The target was the archaeal transcription elongation factor Spt5, with this sequence: MIHTIRVTSGQEKILSEILMKKARAEKLSVYSIIHVENVKGYLFVESDDENTLVKLIQKVKHVKGFLKQQVTVAEMEKLVKAEKQPALIIEQGDTVEMTSGPFKGERAKVLKIDDAKDEITVELIEVAVPIPVTVKNKTVKLFQKAGTGEDY

The starting design was an 83-residue minibinder: SEIERLLEELAKRVDNKEAVERIRRIAERDGEAERILIYFLRKVLEYEGAVITELEVRVEDGKYLVTIKFSNGFEVTLPLPVN

A model of the two together, with the target as the first chain:
């Protein structure tokens, strides 16, 4: 079973190490402690039962308690996959999709970003002639992070 | 020519003869700019989601910047090299 424990935000990594050491020292049936970096203030603990969890977190500073509702393996996989998704921040070299205007639905490679003007310059890549255009940031969305097509 | 056809259509849709003429001269001087302008203007003029409200041509950092604004708030700028 996987349970969620509430912890002080910012202490997740340190507490995961402390709790794992405690579990080994006290021979508790704790199989994994999972920190999802984009989920602040929580750790996920795989153990045999609630009693094991209570013993694990007892007298540990910065642990605020645990949630009674269990986390399924499928839910845990979704959280881990969300963490490994490309960053939502659009960067030079990323591929974007145009979301409005005459180029809506076309894919483009990010050439330059101008945060001061809230503008982005992209090169339309699905056309015979590469065409640079500058549009407002709100008119594009991330399609693919740079380098994700070459996982080896 | 295809660029002349597109520029005539652009001139019907926006009252900025000076900007249209500047675009014509850019296309006459640079065949690559002409090909880019043909695609760009074709897409802009084919767009049925809004009407063109503004056309501007300016020079910035050694490039021509062709800006088109639409009635739905969309704006696009095409940078082209200065010859």
């Amino acid at each position: 079973m996987i349970h969620t424990i509430r912890v002080t935000s910012g202490q997740e990594k340190i507490l995961s190490e402390i709790l794992m050491k405690k579990a080994r020292a006290e021979k508790l049936s704790v199989y994994s402690i999972i920190h999802v970096e984009n989920v602040k203030g929580y750790l996920f603990v795989e153990s045999d039962d609630e009693n094991t969890l209570v013993k694990l977190i007892q007298k540990v500073k910065h642990v605020k308690g645990f949630l009674k509702q269990q986390v399924t393996v499928a839910e845990m996989e979704k959280l881990v996959k969300a963490e490994k998704q490309p960053a939502l921040i659009i960067e030079q070299g990323d591929t974007v999709e145009m979301t409005s205007g005459p180029f809506k639905g076309e894919r483009a490679k990010v050439l330059k970003i101008d945060d001061a003007k809230d503008e982005i310059t992209v090169e339309l890549i699905e056309v015979a002639v590469p065409i640079p255009v500058t549009v407002k940031n709100k008119t594009v969305k991330l399609f693919q992070k740079a380098g994700t097509g070459e996982d080896y | 020519s295809e660029i002349e056809r597109l520029l005539e259509e652009l001139a019907k849709r926006v009252d900025n003869k000076e900007a249209v003429e500047r675009i014509r001269r850019i296309a006459e001087r640079d065949g690559e700019a002409e090909r880019i302008l043909i695609y760009f203007l074709r897409k802009v003029l084919e767009y049925e989601g809004a009407v063109i409200t503004e056309l501007e041509v300016r020079v910035e950092d050694g490039k021509y910047l062709v800006t088109i604004k639409f009635s739905n708030g969309f704006e696009v700028t095409l940078p082209l090299p200065v010859n």

The site on Spt5 included a loop from Ser100 to Phe103, nearby Glu106, a loop carrying Val127, Val129 and Pro130, and a strand from Ile131 to Lys136. The binder met this largely nonpolar surface with its third helix, which bore Ile36, Tyr39, Phe40 and Lys43, and its third strand, which bore Phe74, Val76, Thr77 and Pro79. Binder Tyr47 and Phe70 also lay against the target's Pro102.

All structures here were computer models, and all binding outcomes were predicted from them, not measured. Each design was made from the running best and compared with it.

The first design combined I36G and Y47D, and it underperformed the starting design in silico. Ile36, on the binder's third helix, had rested against target Ile131, whereas glycine only grazed Ile131 and Val129. In the loop after that helix, Tyr47 had covered target Gly101 and Pro102, and aspartate reached only Pro102. A new contact between binder Arg35 and target Val129 did not make up the difference. Both substitutions removed nonpolar surface, and glycine also tends to destabilize helices, so either could have been responsible. Neither was kept.

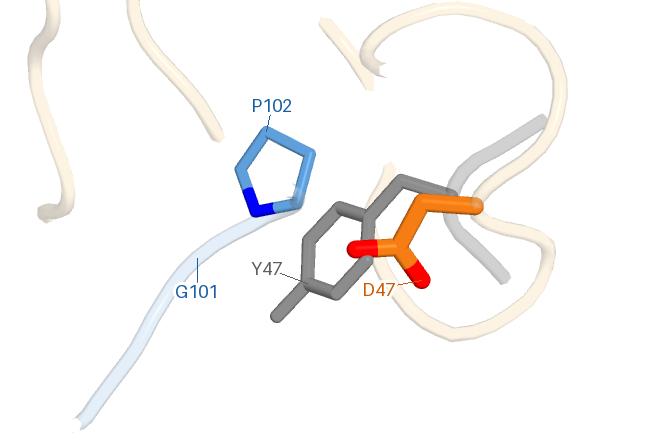
Y47D beside target Gly101 and Pro102, with the old side chain in gray, the new one in orange and target residues in blue. The close-ups each come from a single predicted structure, whose polar contacts are dashed; the text goes by what most predictions agree on, which may be fewer bonds.

With F40W, the modelled interface deteriorated. Phe40, in the binder's third helix, had touched both Phe103 and Val133 of the target, but tryptophan held only Phe103. Binder Val76 also lost its contacts with target Val133 and Val135. The larger ring probably did not fit between helix and strand without disturbing its neighbours, and phenylalanine stayed.

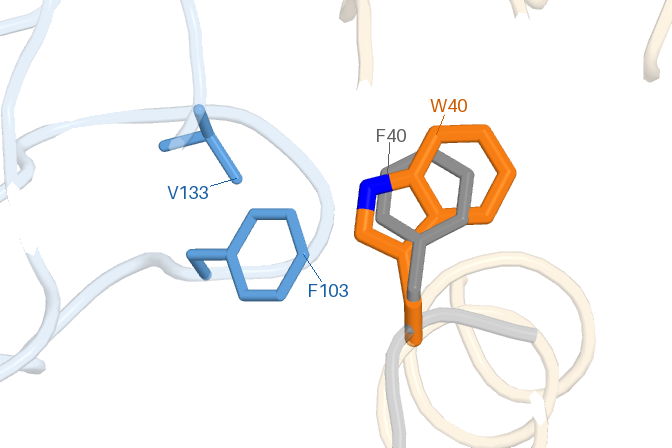
F40W with target Phe103 and Val133.

F74Y came out ahead in the prediction. On the binder's third strand, Phe74 had lain against target Ser100, Gly101, Pro102, Val135 and Thr139. Tyrosine kept all of these except Val135 and made no new hydrogen bond, so the contacts did not explain the gain. A hydroxyl may simply have suited a spot bordered by serine and threonine. This design became the running best.

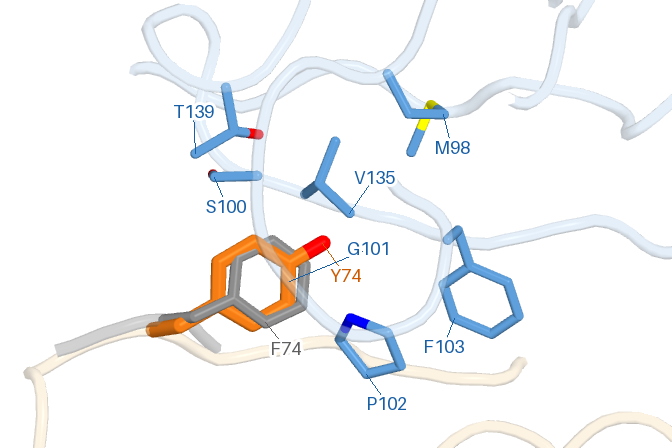
F74Y among target Met98, Ser100 to Phe103, Val135 and Thr139.

G31P ranked about level with the running best. Neither glycine nor proline made a lasting contact with the target from this position at the start of the binder's third helix. Proline is often tolerated in a helix's first turn, which may be why it cost nothing, but it was not carried forward.

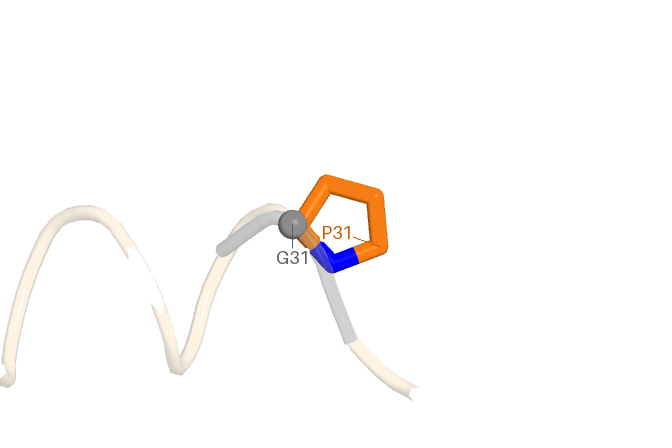
G31P, with no target residue near enough to be drawn.

R35L likewise left the prediction essentially unchanged. In the running best, binder Arg35 had no stable contact with Spt5, and leucine found none either. A nonpolar side chain offers little when it has nothing to bury itself against, and arginine remained.

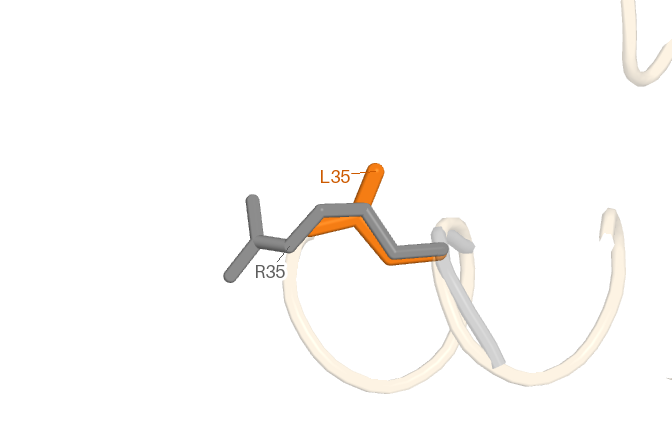
R35L, with no target residue within drawing range.

F70M performed much like the running best in silico. From the binder's second strand, methionine leaned on target Pro102 just as phenylalanine had. This contact apparently did not require an aromatic ring, since a flexible nonpolar chain served about as well. Phe70 was retained.

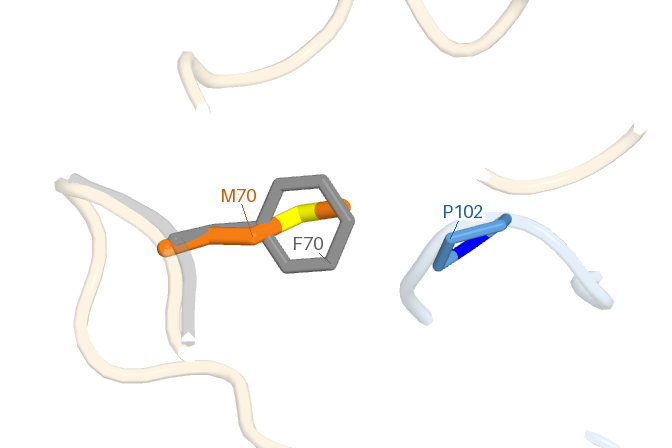
F70M next to target Pro102.

The next design paired E32R with I36Q, and the modelled interface improved. Glu32, early in the binder's third helix, had made no persistent contact, while arginine brushed target Pro130. One turn along, glutamine preserved the contact that isoleucine had made with target Ile131 and added a hydrogen bond to the backbone of Pro130. Binder Arg35 also settled against target Val129, and binder Val76 against target Phe103.

Proline's backbone carbonyl can accept a hydrogen bond, and glutamine can offer an amide donor while its methylene groups cover nonpolar surface. That made Gln36 a plausible contributor, although this design could not separate its effect from that of Arg32. Both substitutions joined Tyr74 in the running best.

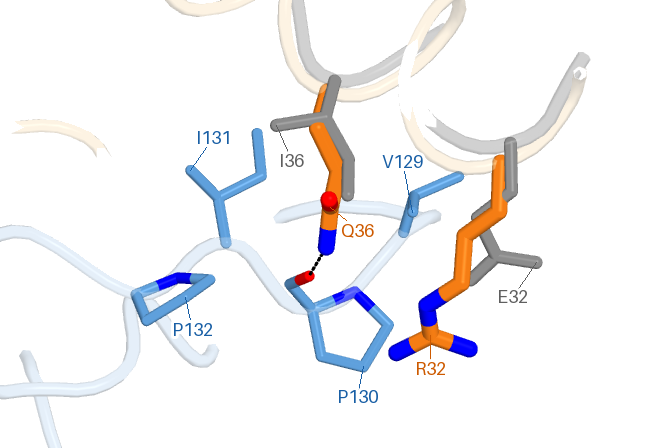
I36Q and E32R alongside target Val129, Pro130, Ile131 and Pro132.

F70Y together with Y74P ranked far lower. Binder Tyr70 still met target Pro102, but Pro74 touched only Gly101, giving up the contacts of Tyr74 with target Ser100, Pro102 and Thr139. Further along the binder's strand, Glu75 lost target Lys136, and Val76 lost target Val133 and Val135. Binder Val76 picked up target Pro102 and binder Tyr39 picked up target Leu124, which suggested that the fit had shifted.

Proline has no broad ring to spread over the loop, and its constrained backbone, lacking an amide hydrogen, suits a strand poorly. It was the likelier cause, but a share for F70Y could not be excluded. Both were dropped.

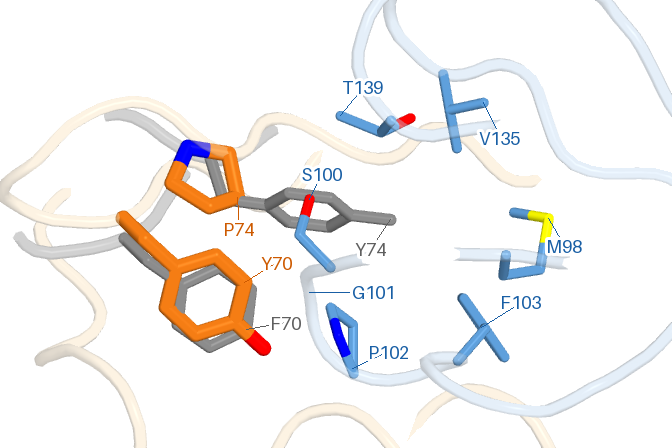
Y74P and F70Y near target Met98, Ser100 to Phe103, Val135 and Thr139.

Y74D fell behind in the prediction. Aspartate formed hydrogen bonds to target Ser100 and the backbone of Gly101, but it surrendered the tyrosine's packing across that loop and Thr139. Again binder Tyr39 gained target Leu124 and binder Val76 gained target Pro102, while Val76 lost Val133. New hydrogen bonds do not guarantee a gain, because a carboxylate must shed bound water to make them. Taken together, the variants at position 74 suggested that coverage by an aromatic ring mattered more, and Tyr74 stayed.

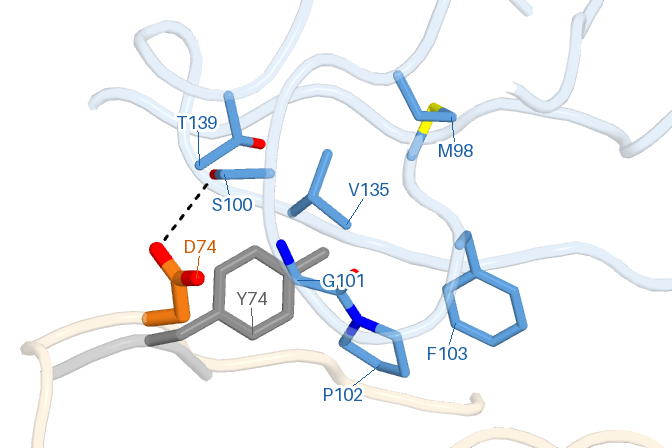
Y74D among target Met98, Ser100 to Phe103, Val135 and Thr139.

R35M made no appreciable difference to the ranking. By now binder Arg35 rested on target Val129, and methionine did the same. The contact probably depended on the aliphatic stretch that both side chains share, with little role for the charge. The running best kept arginine.

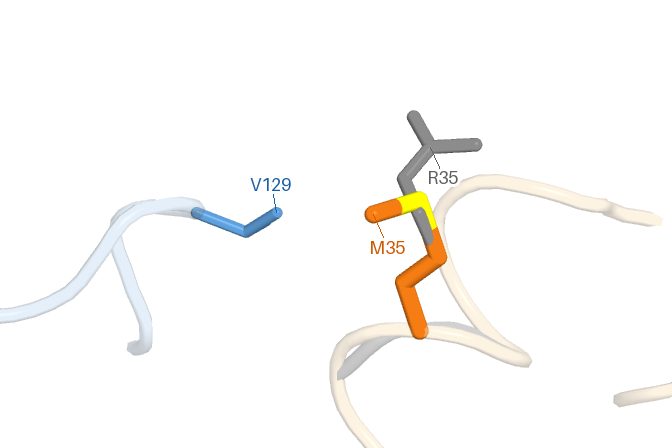
R35M beside target Val129.

For V76I, the prediction was roughly a tie. Both residues are beta-branched and comfortable in a strand, and both nestled against target Phe103, Val133 and Val135. The extra carbon fitted without reaching a new partner, while binder Lys43 lost its contact with target Pro102. Valine was left in place.

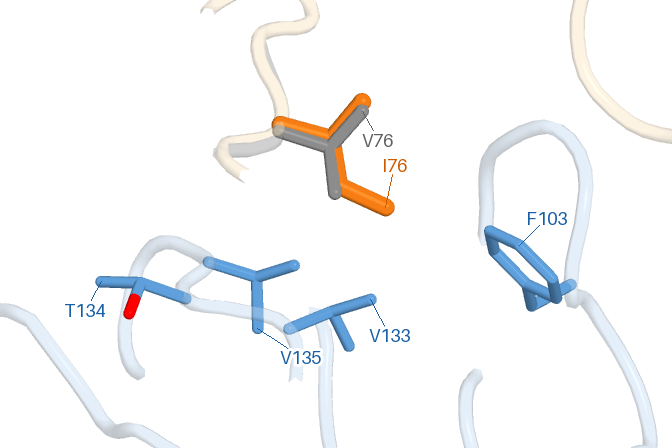
V76I with target Phe103, Val133, Thr134 and Val135.

P79N outperformed the running best in silico. Pro79, on the binder's third strand, had simply sat against target Pro132. Asparagine kept that contact and hydrogen-bonded to the Pro132 backbone through both its own backbone and its side chain. It also formed a hydrogen bond with target Thr134. Elsewhere, binder Gln36 gained target Val129, and binder Glu75 lost target Lys136.

Binder Thr77 already paired backbone to backbone with target Thr134, but proline had no amide hydrogen with which to continue that pairing. Asparagine supplied one, along with a polar side chain, and the longer pairing probably accounted for the gain. Asn79 was carried into the new running best.

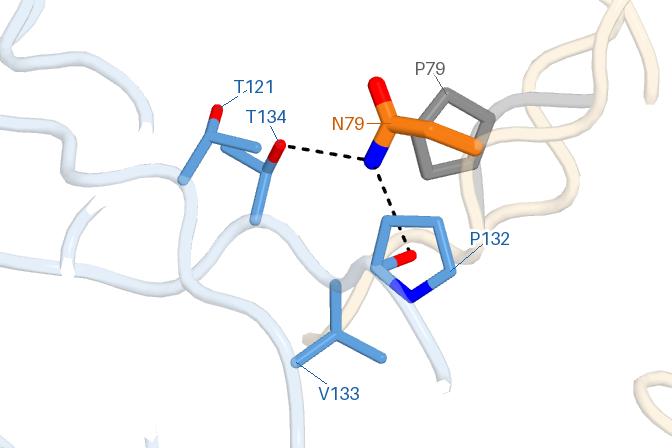
P79N with target Thr121, Pro132, Val133 and Thr134.

The modelled interface deteriorated with Q36L. Leucine still touched target Ile131 but lost the glutamine's contact with Val129 and could not hydrogen-bond to the Pro130 backbone. Binder Arg32, which by this stage lay against target Val129, lost that contact, as did Arg35, and binder Leu78 parted from target Pro132. Because this substitution stood alone, it showed that glutamine was preferred to leucine here, probably because its hydrogen bond held the helix close to the target loop. Gln36 was kept.

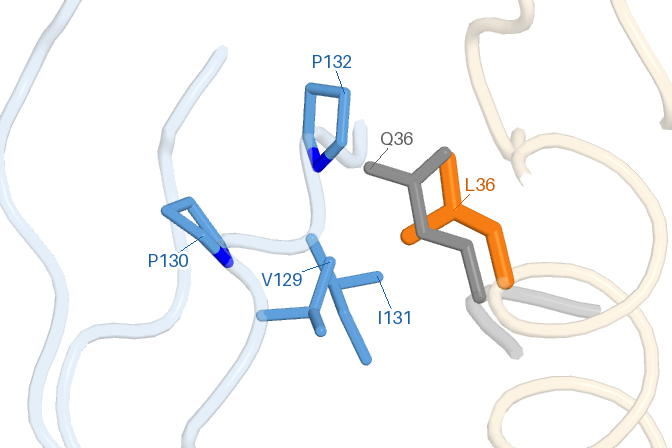
Q36L facing target Val129, Pro130, Ile131 and Pro132.

A design carrying Q36D and F70Q also ranked lower. Binder Asp36 retained only target Ile131, as might be expected of a shorter, charged side chain that cannot donate a hydrogen bond to a carbonyl. Binder Gln70 continued to touch target Pro102. The binder's Arg32 and Leu78 lost target Val129 and Pro132 respectively, while its Tyr39 and Glu75 gained target Leu124 and Lys136. The resemblance to Q36L pointed toward position 36, although a polar residue at 70 might also have hurt. Neither substitution was adopted.

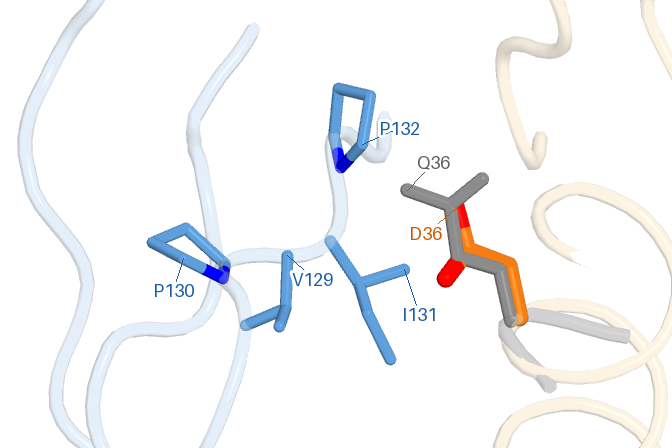
Q36D facing target Val129, Pro130, Ile131 and Pro132.

E46A came out about even in the prediction. Near the end of the binder's third helix, neither glutamate nor alanine engaged the target consistently. Binder Leu78 lost its contact with target Pro132 without evident cost, which suggested that this contact was a minor one. Glu46 remained.

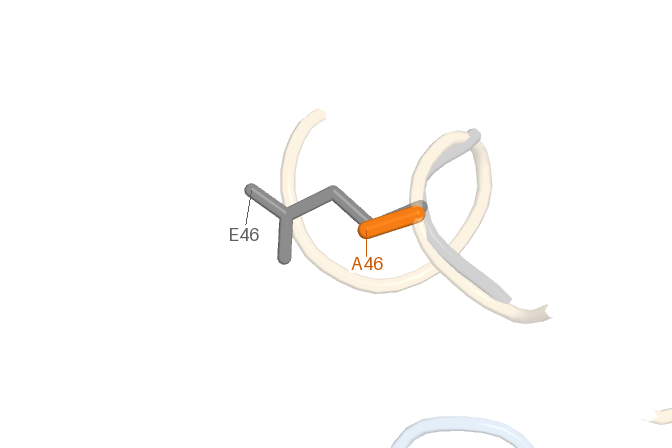
E46A, with no target residue close enough to show.

Combining R25E with D61G neither raised nor lowered the ranking noticeably. Position 25, in the binder's second helix, and position 61, in a loop, had no sustained target contact before or after. A salt bridge between neighbouring binder Glu60 and target Lys117 disappeared, so it apparently contributed little. The running best was unchanged.

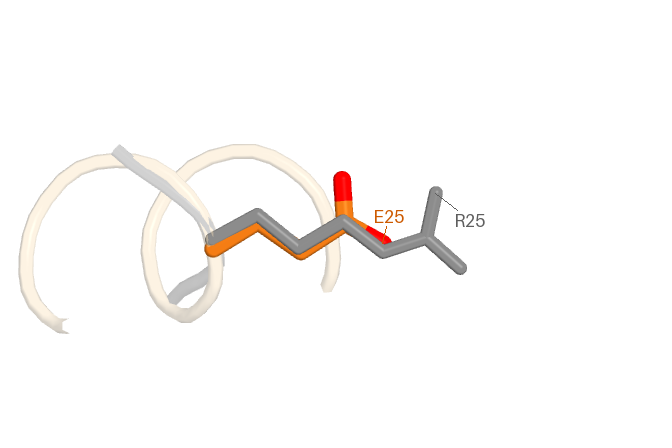
R25E, with no target residue nearby to draw.

The best design overall carried E32R, I36Q, F74Y and P79N. It ranked far higher than the starting design, and its interface was predicted with confidence.

Its sequence was: SEIERLLEELAKRVDNKEAVERIRRIAERDGRAERQLIYFLRKVLEYEGAVITELEVRVEDGKYLVTIKFSNGYEVTLNLPVN

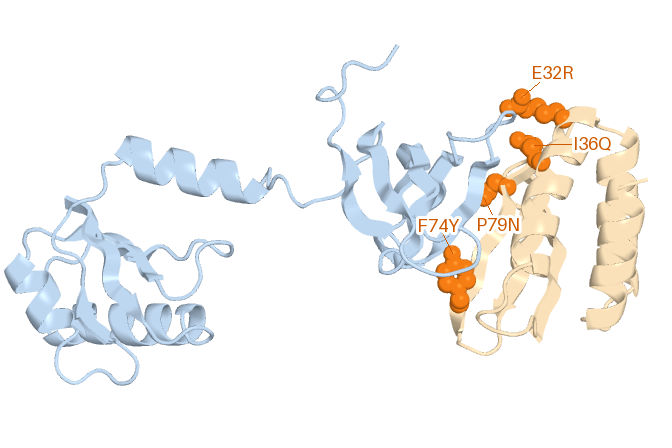
The whole final complex, with the target in pale blue, the binder in pale orange and the side chains that differ from the start as orange spheres.

For this site on Spt5, the predictions favored a closely fitted nonpolar centre with hydrogen bonds along its edge. At the centre, binder Phe40 and either valine or isoleucine at 76 covered target Phe103 and Val133. The target's Ser100 to Pro102 loop was best served by an aromatic ring at binder position 74, preferably tyrosine, with Tyr47 and phenylalanine or methionine at 70 also against Pro102. Binder Tyr39 and Lys43 packed on target Phe103 and met Glu106 with a hydrogen bond and a salt bridge, though neither was varied.

At the edge, the predictions favored glutamine at binder position 36, reaching the target's Pro130 backbone, and asparagine at 79, extending the strand pairing made by Thr77. Arg32 came with Gln36 and was never tested alone, and the substitutions at binder positions 25, 31, 35, 46 and 61 made little difference. The models argued against tryptophan at 40, aspartate at 74, leucine at 36 and proline at 79. Proline at 74, glycine or aspartate at 36 and aspartate at 47 also looked best avoided, though each was seen only alongside another substitution.